A phenylalanine on a surface loop, with a methionine and a proline directly after it, is the most distinctive residue of this site on a bacterial YtkA-like domain-containing protein. The binder was a nanobody, numbered here sequentially along its chain rather than by an antibody scheme. All structures were models, and computation, not experiment, decided whether a mutation strengthened binding, weakened it or left it alone.

Target sequence: MKALLMGMLLLGATPSAAPDAGSDAGQVSVATTVGTVASASGRLRVEVLSSMTPLRRGVQVFQVRVTDAASGKPVPGVVLSVQPWMPAMGHGISEVPRVTAREPGTFEVSDADLFMPGVWELRLTLKGAVEDSATVTLKLGR

Starting nanobody: QVQLQESGGGLVQAGGSLRLSCAASGSDLSDGSMGWYRQAPGKQREFVAISYLDRTFYAGSVKGRFTISRDNAKNTVYLQMNSLEPEDTAVYYCNVVLDLKQYWGQGTQVTVSA

The two are predicted to dock like this:
Amino acid sequence: MKALLMGMLLLGATPSAAPDAGSDAGQVSVATTVGTVASASGRLRVEVLSSMTPLRRGVQVFQVRVTDAASGKPVPGVVLSVQPWMPAMGHGISEVPRVTAREPGTFEVSDADLFMPGVWELRLTLKGAVEDSATVTLKLGR
Amino acid sequence: QVQLQESGGGLVQAGGSLRLSCAASGSDLSDGSMGWYRQAPGKQREFVAISYLDRTFYAGSVKGRFTISRDNAKNTVYLQMNSLEPEDTAVYYCNVVLDLKQYWGQGTQVTVSA
Repeated sequence: MKALLMGMLLLGATPSAAPDAGSDAGQVSVATTVGTVASASGRLRVEVLSSMTPLRRGVQVFQVRVTDAASGKPVPGVVLSVQPWMPAMGHGISEVPRVTAREPGTFEVSDADLFMPGVWELRLTLKGAVEDSATVTLKLGR
Repeated sequence: QVQLQESGGGLVQAGGSLRLSCAASGSDLSDGSMGWYRQAPGKQREFVAISYLDRTFYAGSVKGRFTISRDNAKNTVYLQMNSLEPEDTAVYYCNVVLDLKQYWGQGTQVTVSA
């Protein structure tokens, strides 16, 4: 039996420990919200999720959900790009993360090599049907 | 507690090379980052290169020309600078991050003449 992704509490940016529910073979990890922010315009809500919590340095795969802040509905027709950055160190990463659209307003961000521990910003740019931006702050452990 | 001593700066003609060294003392830095920043006259200090564990990362303006390396047994980081350009003229600072604290050297001047 594989654990399915369950609905998650969407109330904050605080990561929680993922349950390691058992049994036997292989496990499906539950995606946990690691950050939620309003976009720069305030019109959008941007949520970042990870199935690898607590976050540790290394190559990340995130889900990003973009919704209308007033209605809570997904925003279609948007192209996302992502620039990881460490403000305290003044650098980012060598390769641009890959962004794959999954469902309207939902994206998978992969090849995000947040290679050292500390505070990272995911600097998000949205283009298309809406033009906007957002910055999600993440803390990565060793 | 961590003390940093840079060396290797100087005057060089465009197209030339220099090798900077930064020796660290006071702690084992194997689990720390070691890197280089620079500050040109009238500009803010900017990132050049960093080494953390088996990973390296470079500012775009120096990628392909500069190489960072480290010798953990000597607590020393190096910056090999090739194909130097006048725009590389700056004071180069060694940087260490250990246990979430940053440490800085006093800097070494690099001057690249046309």

In the starting model, the nanobody's CDR2 covered the target's Phe115, Met116 and Pro117. Framework residues Tyr37 and Phe47 met the target's Met89 and His91, with CDR3 alongside at Ala88 and Met89. This design served as the first lead.

Arg55→Asp, in CDR2, was predicted to be very harmful. The arginine had formed a salt bridge with the target's Asp113 and rested against Phe115. Aspartate lost both contacts and paired with the target's Arg57 instead, apparently a poor trade.

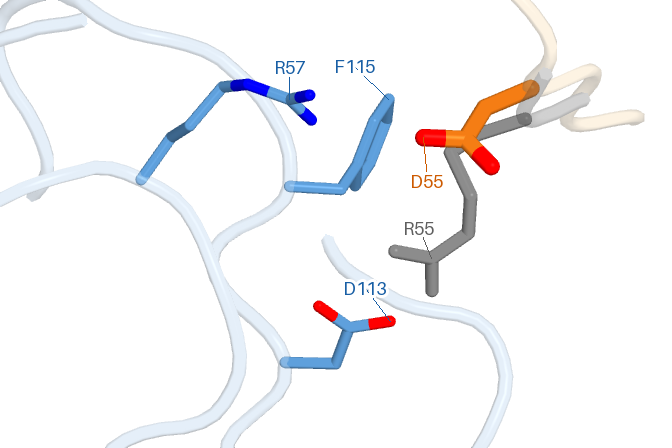
Arg55→Asp near the target's Arg57, Asp113 and Phe115, with the old side chain gray, the new one orange and target residues blue. Each close-up shows one of several predicted models, with close polar atoms joined by dashes; the text goes by what most predictions agree on, which may be fewer bonds.

Ile50→Asn, also in CDR2, was predicted to be harmless but no improvement, so it was not kept. Hydrophobic contact with the target's Phe115 and Met116 gave way to a hydrogen bond with His91, while the binder's Asp99 gained a salt bridge to the target's Arg142. The polar gains may have offset the lost packing.

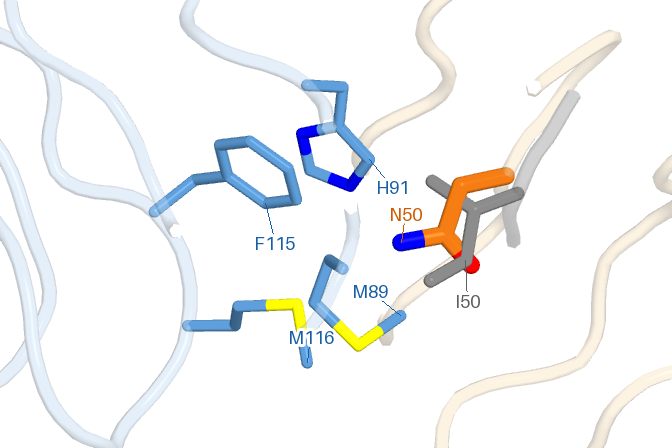
Ile50→Asn among the target's Met89, His91, Phe115 and Met116.

With Ile50→Val/Tyr52→Leu/Leu53→Ile, predicted affinity decreased sharply. The binder's Tyr52 had lain against the target's Arg57, Met116 and Pro117, whereas Leu53 only grazed Arg57. The mutant could not be placed reliably on the target. Shrinking the side chains at 50 and 52 may have left the hydrophobic patch poorly covered, but no single mutation could be blamed.

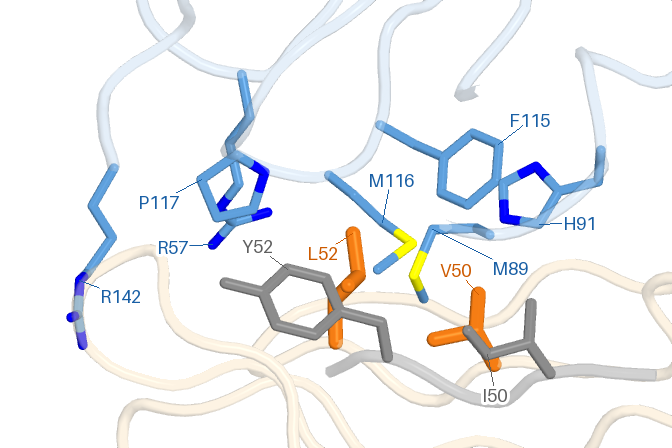
Tyr52→Leu and Ile50→Val beside the target's Arg57, Phe115, Met116 and Pro117.

Ile50→Thr/Phe57→Trp was also predicted to be very harmful. Threonine kept contact with the target's Phe115 but not Met116. Tryptophan, in CDR2, touched the same target residues as the phenylalanine had: His91 through Ser94, and Phe115. Lost packing or the bulkier ring could have been responsible.

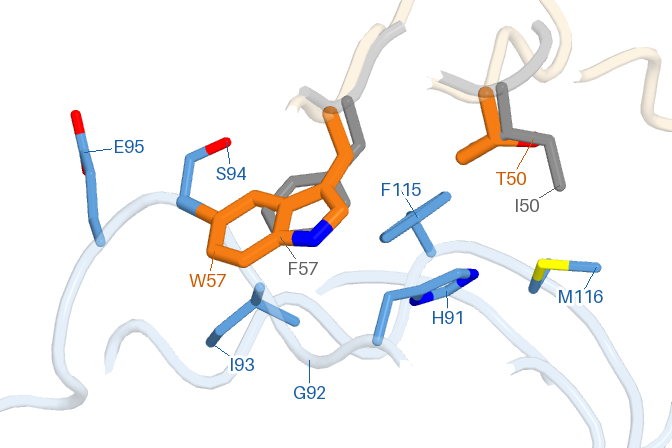
Phe57→Trp and Ile50→Thr near the target's His91 through Glu95, Phe115 and Met116.

Ile50→Trp/Tyr52→Glu/Leu53→Phe brought a large decrease in predicted affinity. No dependable binding pose emerged, leaving no new contacts to read. Plausibly, a large ring at 50 and a charge facing the target's Met116 and Pro117 suited this greasy surface badly.

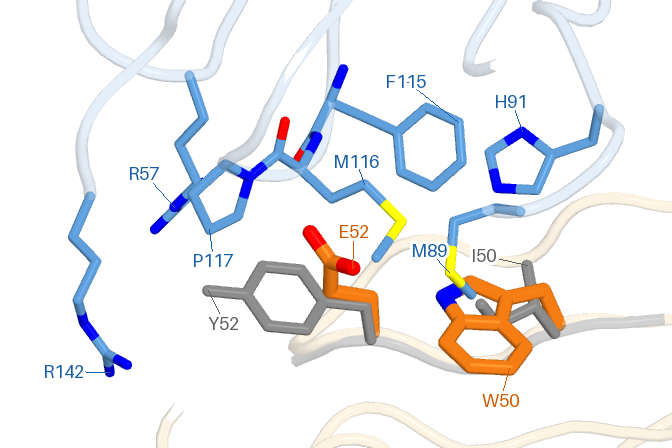
Tyr52→Glu and Ile50→Trp, laid onto the earlier design's pose, near the target's Arg57, Phe115, Met116 and Pro117.

For Ile50→Tyr/Tyr52→Phe, the prediction was again strongly harmful, and the binding pose was uncertain. Position 52 lost only a hydroxyl, while 50 gained a whole ring where isoleucine had fitted against the target's Phe115 and Met116. Crowding was a reasonable suspicion, though the mutations were not separated.

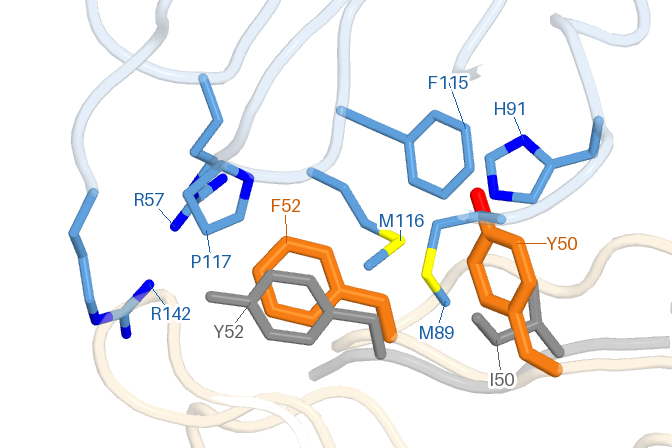
Tyr52→Phe and Ile50→Tyr beside the target's Arg57, Phe115, Met116 and Pro117.

Predicted affinity decreased steeply with Ser33→Met/Arg55→Tyr, which also lacked a trustworthy pose. Ser33, in CDR1, had only brushed the target's Met89 and Met116, and methionine may have been too long there. Tyrosine at 55 could not supply the positive charge that had paired with the target's Asp113.

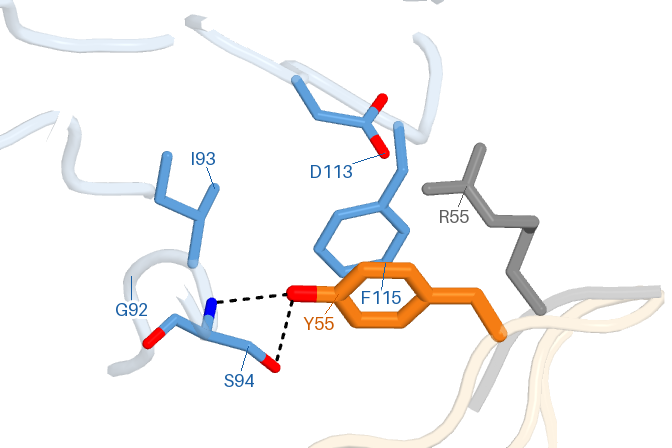
Arg55→Tyr near the target's Ser94, Asp113 and Phe115.

Gly32→Ala/Ser33→Gly was predicted to be helpful, and this mutant became the current lead. Neither new CDR1 residue touched the target consistently, but the binder's Gln102, in CDR3, now packed against the target's Met89. The benefit may have been indirect, through a change in loop shape or extra room near the target's methionines.

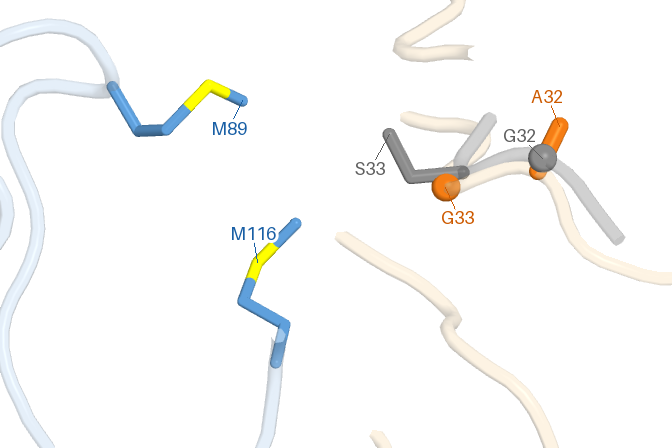
Ser33→Gly and Gly32→Ala, shown with the target's Met89 and Met116.

On that background, Ile50→Tyr/Leu53→Gln/Phe57→Tyr was predicted to be very harmful. Tyr50 reached the target's Met89 and Met116 but left Phe115, and Gln53 loosened the contact with the target's Arg57. The binder's Tyr57 kept Ser94 and Phe115 and hydrogen-bonded to Asp113, but lost His91 through Ile93. The binder's Arg55 also came off Phe115, so the new hydrogen bond seemed not to repay the disturbed packing.

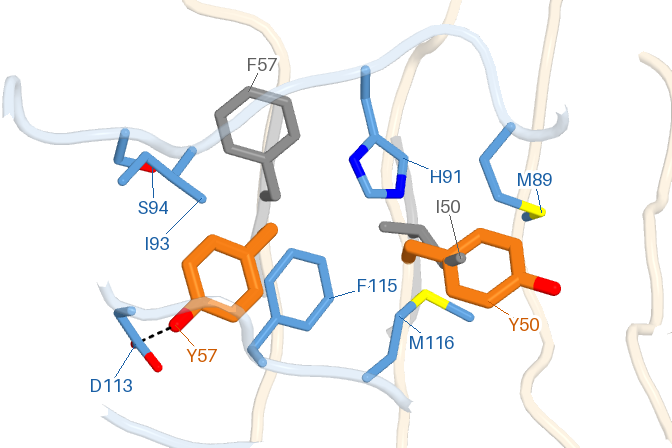
Phe57→Tyr and Ile50→Tyr near the target's Met89, His91, Asp113, Phe115 and Met116.

Leu100→Ile, in CDR3, decreased predicted affinity. Leucine had lightly touched the target's Pro117 and Gly118, and isoleucine made no lasting contact. Branching closer to the backbone may have cost it the necessary reach.

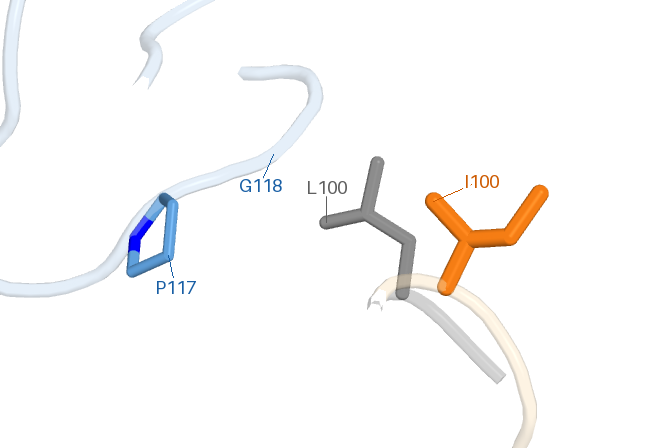
Leu100→Ile beside the target's Pro117 and Gly118.

Asp31→Glu, in CDR1, was predicted to be harmless, and the current lead stayed as it was. Both acids formed a salt bridge with the target's Arg142, whose long, flexible side chain could presumably accommodate either length.

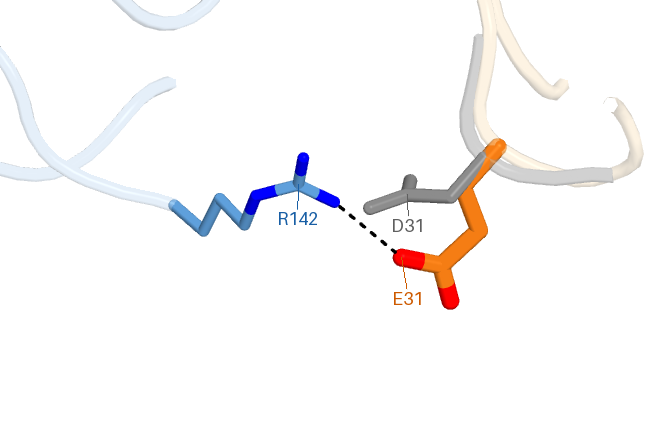
Asp31→Glu opposite the target's Arg142.

Tyr52→Trp on its own caused a large decrease in predicted affinity. In the current lead, the tyrosine contacted the target's Arg57, Phe115, Met116 and Pro117; with tryptophan, no convincing complex was obtained. Aromatic character alone was evidently insufficient, and the ring's size or shape probably mattered.

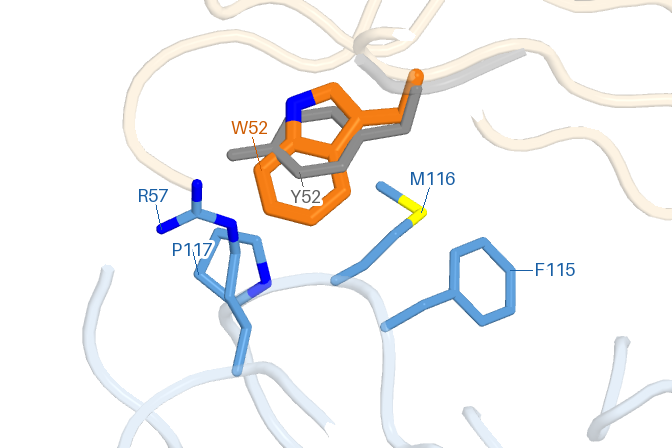
Tyr52→Trp among the target's Arg57, Phe115, Met116 and Pro117.

Phe57→Pro increased predicted affinity and was carried into the current lead. Proline kept the contact with the target's Phe115 but gave up His91 through Ser94, so the contacts did not explain the gain. They did suggest that an aromatic ring was unnecessary here.

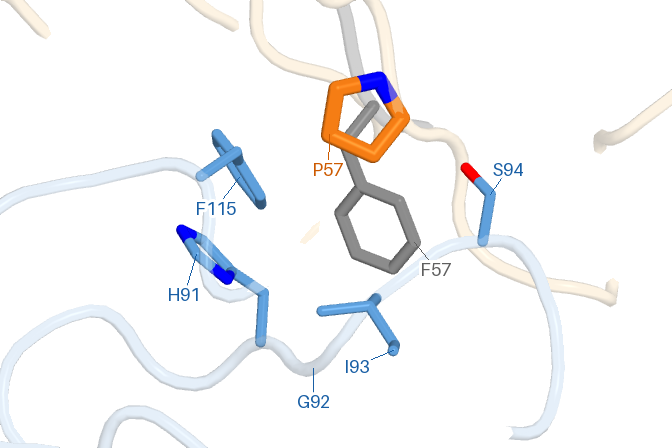
Phe57→Pro near the target's His91 through Ser94 and Phe115.

Pro57→Leu/Tyr58→Ser/Leu100→Met was predicted to be helpful too, and replaced the current lead. Leu57 regained the target's His91, Ile93 and Ser94 while holding Phe115. Ser58, in CDR2, dropped the tyrosine's faint contact with Ser94. Position 100 shifted from the target's Pro117 to Gly118, and the binder's Val97 lost contact with Met116. Fuller aliphatic packing at 57 was a plausible contributor, but none of these mutations was tested alone.

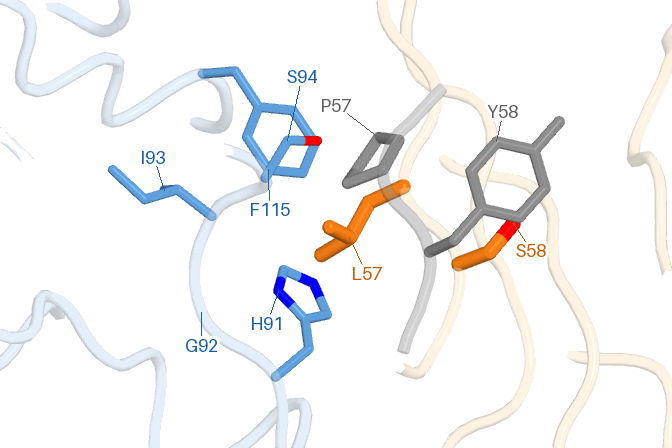
Pro57→Leu and Tyr58→Ser near the target's His91 through Ser94 and Phe115.

With Arg55→Leu, predicted affinity decreased, and the mutation was dropped. Leucine still lay against the target's Phe115 but lost the salt bridge and packing with Asp113. Together with the aspartate mutant, this suggested that the position benefited from a positive charge as well as nonpolar contact.

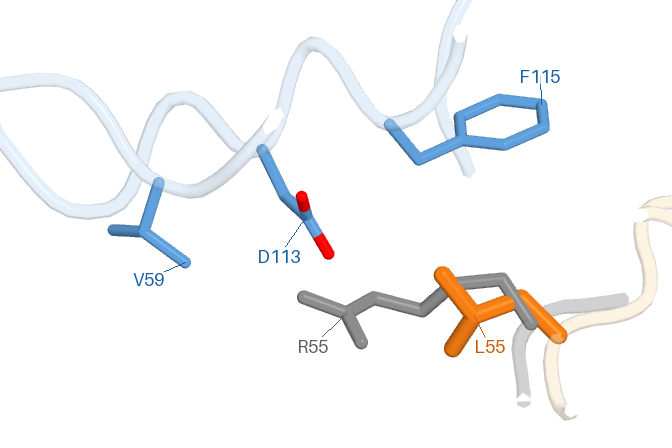
Arg55→Leu near the target's Val59, Asp113 and Phe115.

The best design overall carried Gly32→Ala/Ser33→Gly/Phe57→Leu/Tyr58→Ser/Leu100→Met relative to the start. Its predicted affinity was far higher, and its interface was modelled with confidence.

Final nanobody: QVQLQESGGGLVQAGGSLRLSCAASGSDLSDAGMGWYRQAPGKQREFVAISYLDRTLSAGSVKGRFTISRDNAKNTVYLQMNSLEPEDTAVYYCNVVLDMKQYWGQGTQVTVSA

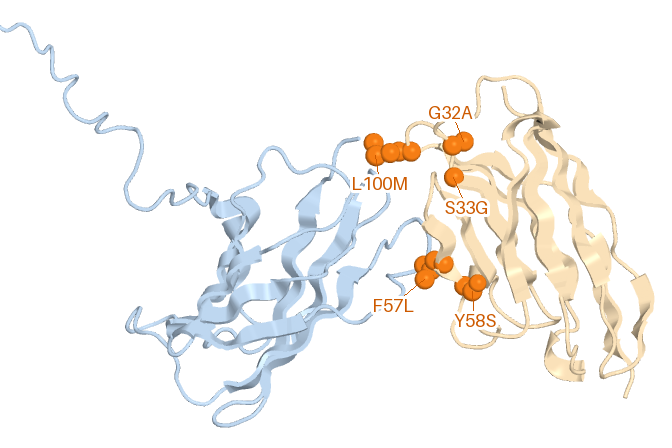
The final complex, with the target pale blue, the binder pale orange and side chains that differ from the start as orange spheres.

The predictions favored a binder that surrounded the target's Phe115 and Met116 with closely fitting side chains: isoleucine at 50 (though asparagine was tolerated), tyrosine at 52 and a nonaromatic, nonpolar residue at 57, with leucine in the best design. Around that core they favored arginine at 55 for the target's Asp113, either acid at 31 for Arg142, and the small Ala32/Gly33 pair. In CDR3, leucine or methionine at 100 reached the target's Pro117 or Gly118, and Asp99 also paired with Arg142. The binder's Tyr37, Phe47, Val97 and Gln102 held the target's loop from Ala88 to His91, but were never varied. The predictions argued against losing the positive charge at 55, tryptophan at 52 and isoleucine at 100. Large rings at 50 and bigger aromatics at 57 also looked worth avoiding, although they appeared only alongside other mutations.